Engineer: What is the target, and where does the binder sit?

Analyst: It is a DUF4304 domain-containing protein from Promicromonosporaceae, possibly just one domain of it. The site combines exposed loops with neighboring strands and helices, mixing greasy side chains with charged ones.

Engineer: The target sequence is MVTAQERFRVVVRERVAPALRSMGMRGSGQTFTLPSETCWAQLGIQRSAFSDREQILFTANLSVVNRVVWARSVAERPNLGAKPTPNTFSMSPERFQERIGRTAGGGDYWWRLSADGHDEDATCDHFLTTIEAYGVPALKREVRSRS

The starting design, a 94-residue minibinder, is SSSEKDKEIQKLLEEAGAKVSSTFVPLIKKINKEIKEGKDTSKSLKALAKEMSKAVENFLINLKKKGIEVSKEVKEKATLFFSMEADNLKEQLE

Modelled complex:
């Protein structure tokens, strides 16, 4: 029997990640970068703490911050790390940080992937379509604003 | 708005996050164990939801006590912070 966690790992590696790369991102696992010379522009896939054996709830976190701005923040707080992480919050008006459901014009939105996979095609299609229609354009918009 | 105020709020969020780790970690470990053992997680998930709500509420009360304005934006960011903390802990503790 395949757990929802096992299905999620396979789906992300074999289906979601390749699609994100075809949209111009680089990365593996759950963290992806939209290349930019001026900004860190990132998308993170994050599982909900409320996931269980039968279903994984997940979303995408968007983050954009100017590279020089981030380097200054690290100088003040070295524990931040040289590269920001999209699944970790920071309180800064100079960093765009938003969950994709809000970016798409709604509230907090979580996709569901069941252990038996009956919802896999619809869930992945909707998730990826949402990222392509709203997520990538938001990252590009915010890079322009912060360059 | 004020860069210095944002830096103060960030520091207070990080302090609150360190405090709630002692509460979130045991609940999340219990949830992860219940998942591995095929047990019902509903009571433990409800407890986590309650502790997350308390973390947000206590943080906002602390801001008010320190004379920091609690806007809708600050409330939303605090909620996001504690949500991400719980989500990250679940992945880390698996």
């Amino acid at each position: 029997m395949v757990t929802a966690q096992e299905r999620f790992r396979v789906v992300v590696r074999e289906r979601v990640a390749p699609a994100l790369r075809s949209m111009g991102m680089r990365g593996s696992g759950q963290t992806f970068t939209l290349p930019s010379e001026t900004c860190w522009a990132q998308l993170g896939i994050q599982r909900s703490a409320f996931s269980d054996r039968e279903q994984i709830l997940f979303t995408a976190n968007l983050s954009v911050v100017n590279r020089v701005v981030w380097a200054r923040s690290v100088a003040e707080r070295p524990n931040l790390g040289a590269k920001p992480t999209p699944n970790t919050f920071s309180m800064s008006p100079e960093r765009f940080q938003e969950r994709i459901g809000r970016t798409a014009g709604g509230g907090d939105y979580w996709w569901r992937l069941s252990a038996d996979g009956h919802d896999e095609d619809a869930t992945c299609d909707h998730f990826l379509t949402t990222i392509e229609a709203y997520g990538v354009p938001a990252l590009k918009r915010e890079v322009r604003s912060r360059s | 708005s004020s860069s210095e105020k944002d830096k103060e709020i960030q520091k207070l969020l990080e302090e609150a996050g360190a405090k709630v780790s002692s509460t979130f970690v045991p609940l999340i470990k219990k949830i992860n164990k219940e998942i591995k053992e095929g047990k019902d997680t509903s009571k433990s998930l409800k407890a986590l939801a309650k502790e997350m709500s308390k973390a947000v509420e206590n943080f906002l009360i602390n801001l008010k006590k320190k004379g920091i304005e609690v806007s809708k934006e600050v409330k939303e960011k605090a909620t996001l912070f504690f949500s991400m903390e719980a989500d990250n802990l679940k992945e880390q503790l698996e």

How do they meet?

Analyst: Binder helix 1 lies against target F89 and M91, helix 2 meets target F50, and helix 3 runs past target F89, R99 and the stretch from Q46 to S51. All structures and binding effects here are model predictions, not laboratory measurements. Each mutant is compared with the template, the best design up to that point.

Engineer: What does M84->K in binder helix 3 do?

Analyst: It is predicted to be strongly deleterious. The methionine nestles against target N61, T88 and F89, whereas the lysine mutant cannot be placed on the target with confidence. A charge is probably costly in this enclosed spot.

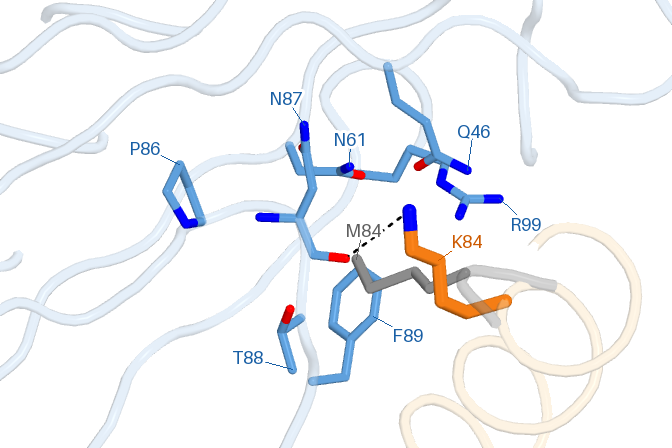
M84->K near target N61, T88 and F89, with the old side chain gray, the new one orange and target residues blue. Throughout, dashed lines are the polar contacts of just the one model drawn; a bond that most other predictions lack is treated as absent in the text.

Engineer: And A49->W/M84->L, in helices 2 and 3?

Analyst: The calculation heavily disfavors the pair. Tryptophan touches target F50 as alanine does, but leucine only grazes the residues that methionine rests against. Branched leucine may lack the reach, although the bulky tryptophan could also be responsible.

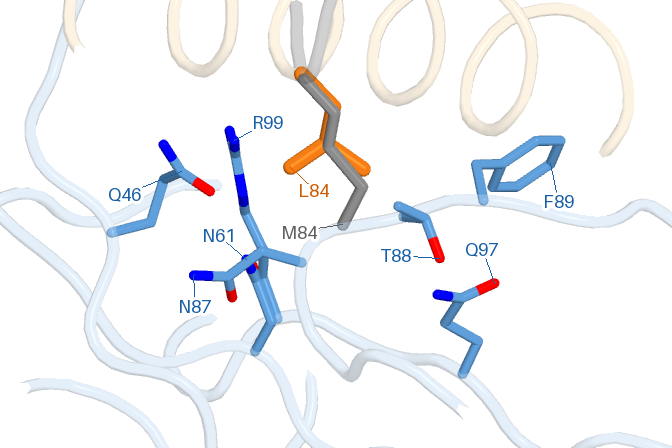
M84->L beside target N61, T88 and F89.

Engineer: What about I9->V/L48->A, in helices 1 and 2?

Analyst: That is computed to be unfavorable. Valine keeps isoleucine's contact with target M91, while alanine all but loses leucine's contact with target F50. Less cover for that ring is a plausible cause, but the mutations are not separated.

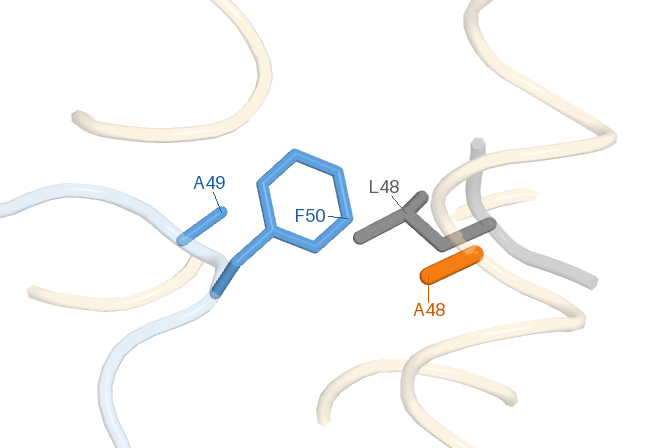
L48->A beside target A49 and F50.

Engineer: How does K36->E in helix 1 fare?

Analyst: It is predicted to be neutral. Lysine and glutamate both merely brush target R53, so the side chain seems too peripheral for its charge to matter.

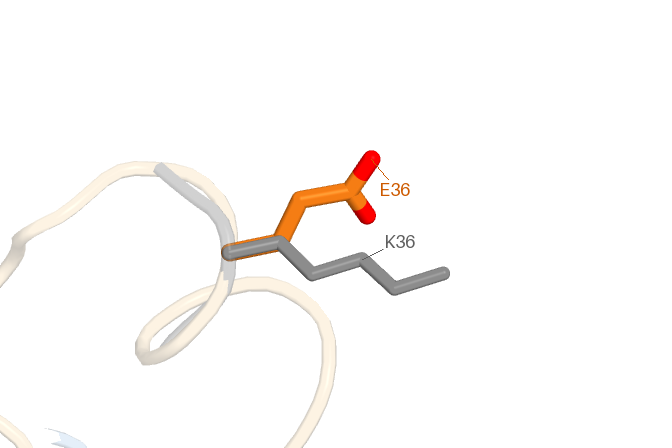
K36->E, with no target residue near enough to be drawn.

Engineer: And K90->R in helix 3?

Analyst: The computed effect is neutral. Lysine lies against target A49 and hydrogen-bonds to the backbone of target S51. Arginine does both and adds a bond to the A49 backbone, so either long, positive donor appears to serve.

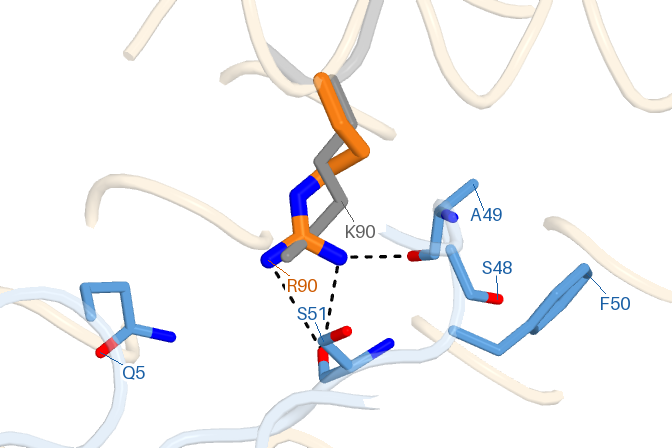
K90->R near target A49 and S51.

Engineer: What comes of L48->I/N88->H, in helices 2 and 3?

Analyst: Together they are predicted to be highly deleterious. Isoleucine still meets target F50. Histidine leans on target T88, giving up asparagine's hydrogen bonds to target Q46 and the target N87 backbone. The ring may not reproduce the small amide's geometry, though either mutation could contribute.

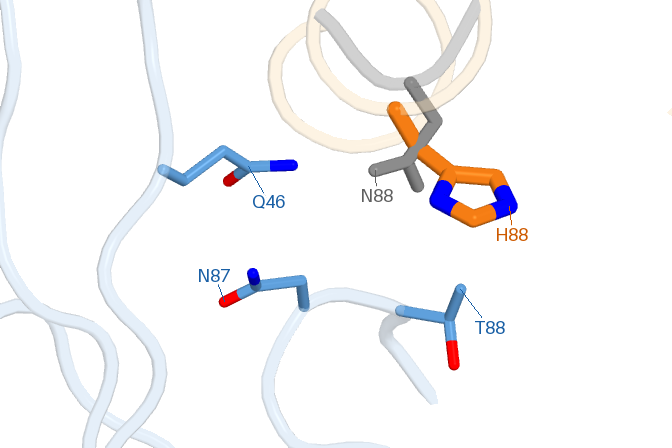
N88->H near target Q46, N87 and T88.

Engineer: What about L80->S in helix 3?

Analyst: It is strongly disfavored by the calculation. Leucine sits against target F89 and R99, while serine makes no lasting contact. Binder S83 also loses its hydrogen bond to target R99, and binder M84 slips off target N61. The leucine's bulk seems to support its neighbors too.

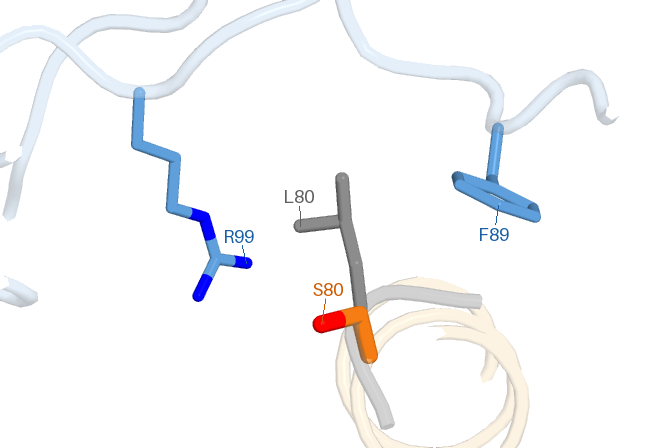
L80->S near target F89 and R99.

Engineer: And L80->D/E91->Q, both in helix 3?

Analyst: The pair is computed to be unfavorable. Aspartate trades leucine's nonpolar contacts for salt bridges with target R99 and R102, but sits near the like charge of target D108. Binder S83 and D87 lose their links to R99. Glutamine still touches target R47, without glutamate's salt bridge or its hydrogen bonds to target Q30 and the R47 backbone. The new salt bridges apparently cannot repay the combined losses.

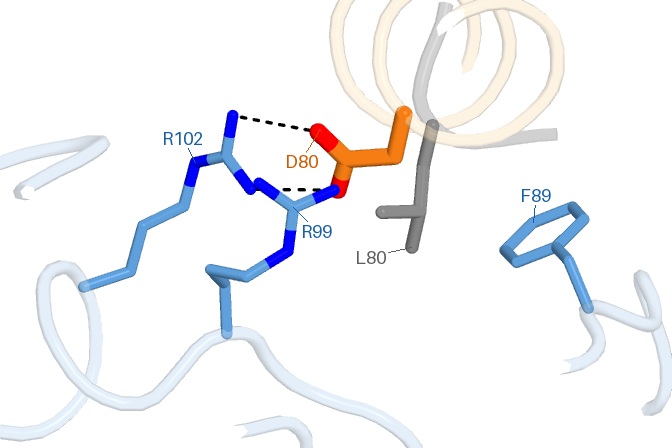
L80->D near target F89, R99 and R102.

Engineer: How does Q10->L/D87->T, in helices 1 and 3, turn out?

Analyst: It is predicted to be severely deleterious, and no reliable bound arrangement emerges. In the template, binder Q10 hydrogen-bonds to the target M91 backbone, and binder D87 bonds to the target A49 backbone and pairs with target R99. Leucine has no polar side chain and threonine no charge, so either change could matter.

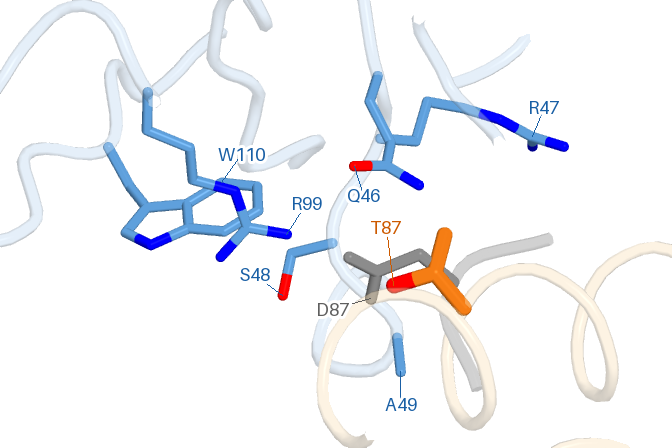
D87->T near target Q46, A49 and R99.

Engineer: What does K90->L in helix 3 do?

Analyst: The calculation strongly disfavors it. Leucine touches target R47 and A49 but cannot make lysine's hydrogen bond to the target S51 backbone. Since arginine keeps that bond and is tolerated, this position probably needs a long polar donor.

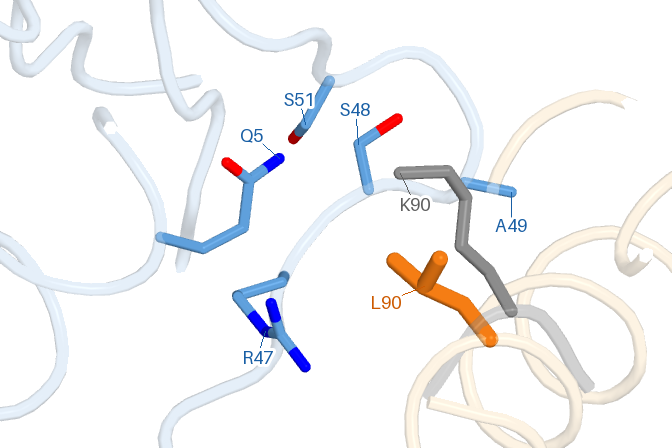
K90->L near target R47, A49 and S51.

Engineer: And S83->W/K90->W, both in helix 3?

Analyst: That is computed to be highly unfavorable, with no dependable placement on the target. Serine's hydrogen bond to target R99 and lysine's to the target S51 backbone are both at stake. The large rings may crowd the interface, but there are no trustworthy new contacts to show it.

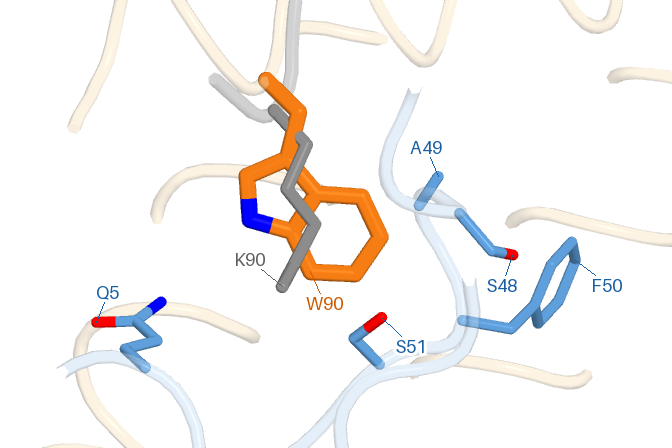
K90->W laid onto the template's pose, near target A49, F50 and S51.

Engineer: What about I35->V in helix 1?

Analyst: The mutation is predicted to be neutral. Valine rests against target D52 and R53 just as isoleucine does, so the extra carbon seems dispensable.

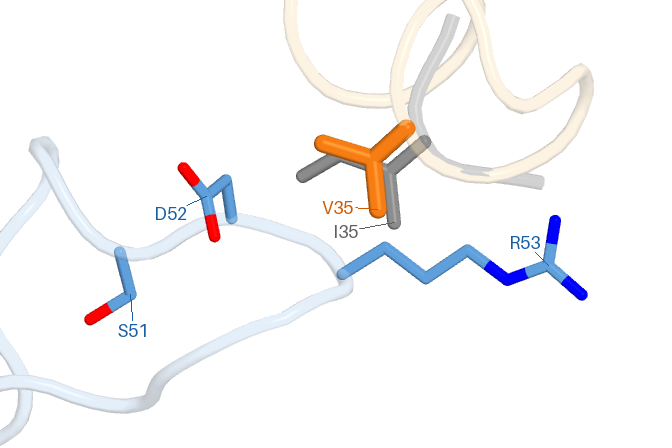
I35->V beside target D52 and R53.

Engineer: And E94->P, at the binder's C-terminal end?

Analyst: The calculation neither favors nor disfavors it. Glutamate hydrogen-bonds to target Q5 and pairs with target R47, while proline holds no stable contact. Such bonds at an exposed chain end may be worth little, particularly with binder E91 also engaging R47.

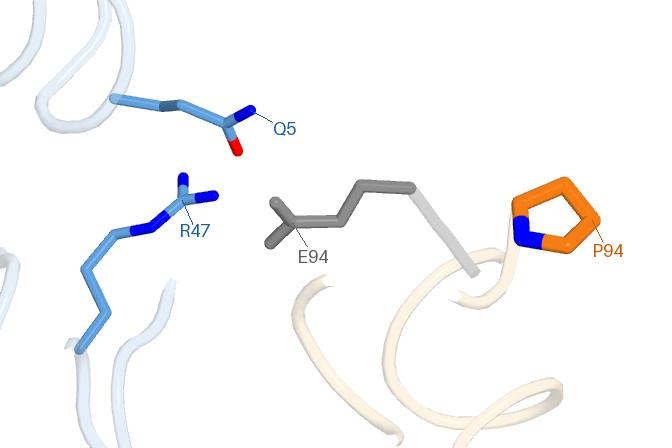
E94->P near target Q5 and R47.

Engineer: What comes of I9->F/L45->K, in helices 1 and 2?

Analyst: This mutant is predicted to be beneficial and becomes the template. Phenylalanine takes over isoleucine's contact with target M91. Lysine keeps leucine's contact with target F50, and adds a hydrogen bond to the F50 backbone and a salt bridge with target D52. Its carbon chain can cover the ring while its tip reaches polar partners. That is an appealing explanation, but phenylalanine may share the credit.

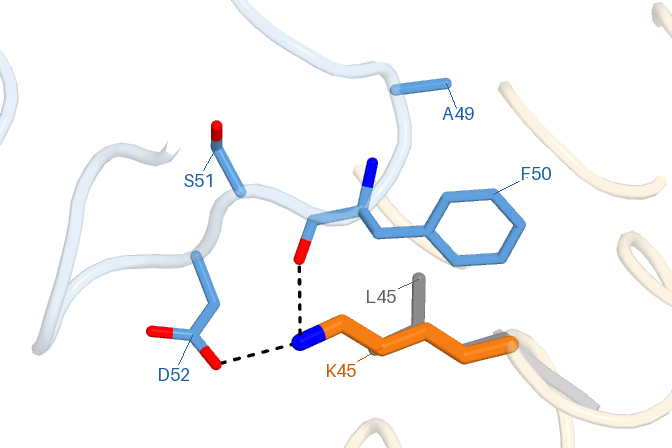
L45->K beside target F50 and D52.

Engineer: On that template, what about T41->Y/D87->T, in helices 2 and 3?

Analyst: The pair is heavily disfavored by the calculation. Tyrosine lies against target D52 and hydrogen-bonds to it, where threonine hardly reaches. At binder position 87, threonine bonds to the backbone of target R47 and A49 but lacks aspartate's salt bridge with target R99. Both mutants carrying D87->T fare badly, which suggests the charge matters, though neither isolates it.

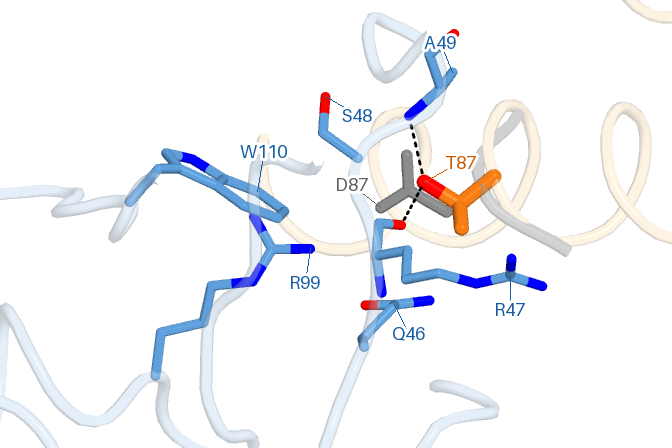
D87->T near target R47, A49 and R99.

Engineer: How does K77->F in helix 3 fare?

Analyst: It is computed to be very unfavorable. Lysine stretches across target F89 and M91, whereas phenylalanine reaches only F89. Binder L13 also loses target F89, and binder M84 loses target N61. A rigid ring probably disturbs a cluster that a flexible chain fits into.

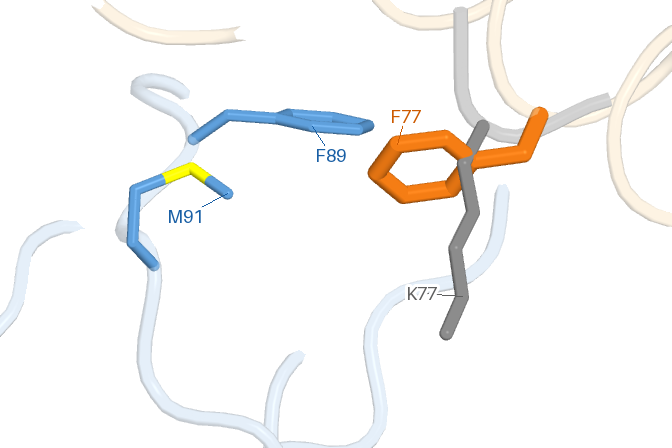
K77->F beside target F89 and M91.

Engineer: And L48->I by itself, in helix 2?

Analyst: It is predicted to be deleterious. Both residues touch target F50, so the contacts do not explain it. Branching close to the backbone may suit the helix or the fit less well. The larger penalty for L48->I/N88->H, on the earlier template, hints that histidine has a cost of its own.

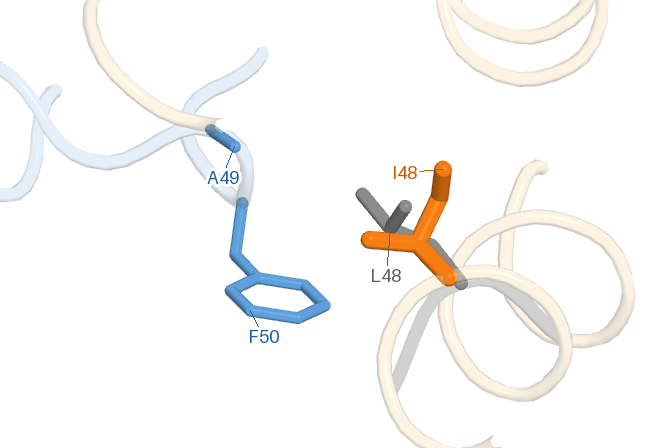
L48->I beside target A49 and F50.

Engineer: What does I35->D in helix 1 do?

Analyst: It is favored by the calculation, and the mutant becomes the template. Aspartate keeps isoleucine's contacts with target D52 and R53 and adds a hydrogen bond to the R53 backbone. The backbone of binder K36 now bonds to R53 as well. With valine neutral here, the gain plausibly comes from hydrogen bonding, which seems to outweigh the like charge of target D52 nearby.

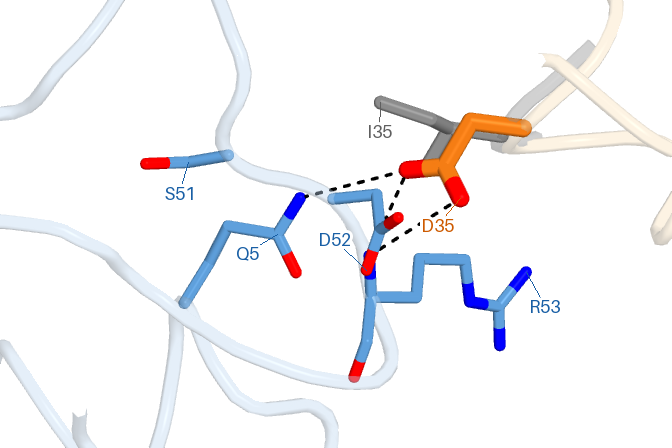
I35->D beside target D52 and R53.

Engineer: Which design is best overall?

Analyst: The one carrying I9->F/I35->D/L45->K, which is predicted to bind better than the start and has a confidently modelled interface. Its sequence is SSSEKDKEFQKLLEEAGAKVSSTFVPLIKKINKEDKEGKDTSKSKKALAKEMSKAVENFLINLKKKGIEVSKEVKEKATLFFSMEADNLKEQLE

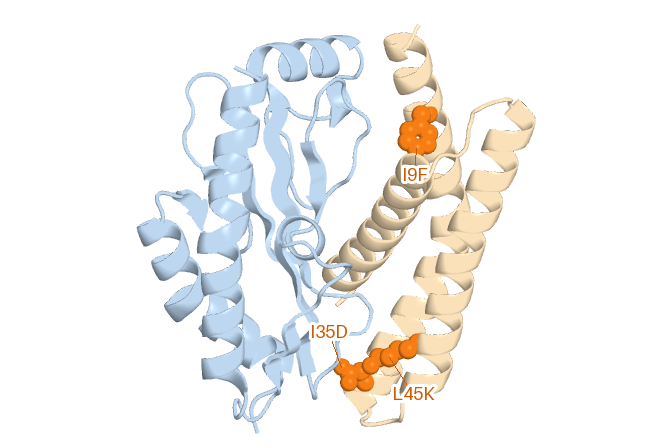
The whole final complex, with the target pale blue, the binder pale orange and side chains that differ from the start as orange spheres.

Engineer: So what does this target want from a binder?

Analyst: The predictions favor well-fitted nonpolar surfaces around target F89, M91 and F50. On the binder, that means methionine at 84, leucine at 80 and 48, and lysine's flexible chain at 77. Binder L13, M52 and F81 also line these patches but are never varied.

Around them, the predictions favor polar groups that reach the target backbone: lysine or arginine at binder position 90, aspartate at 35 and, as a pair, lysine at 45 with phenylalanine at 9. Binder Q10, S83, D87, N88 and E91 look worth keeping, though the evidence comes only from double mutants. Binder positions 36 and 94 tolerate the changes tried.

The predictions argue against a charge at binder position 84, a small polar residue at 80, an aromatic ring at 77, isoleucine at 48 and a purely greasy side chain at 90. New contacts are no guarantee of better predicted binding when established ones are lost in exchange.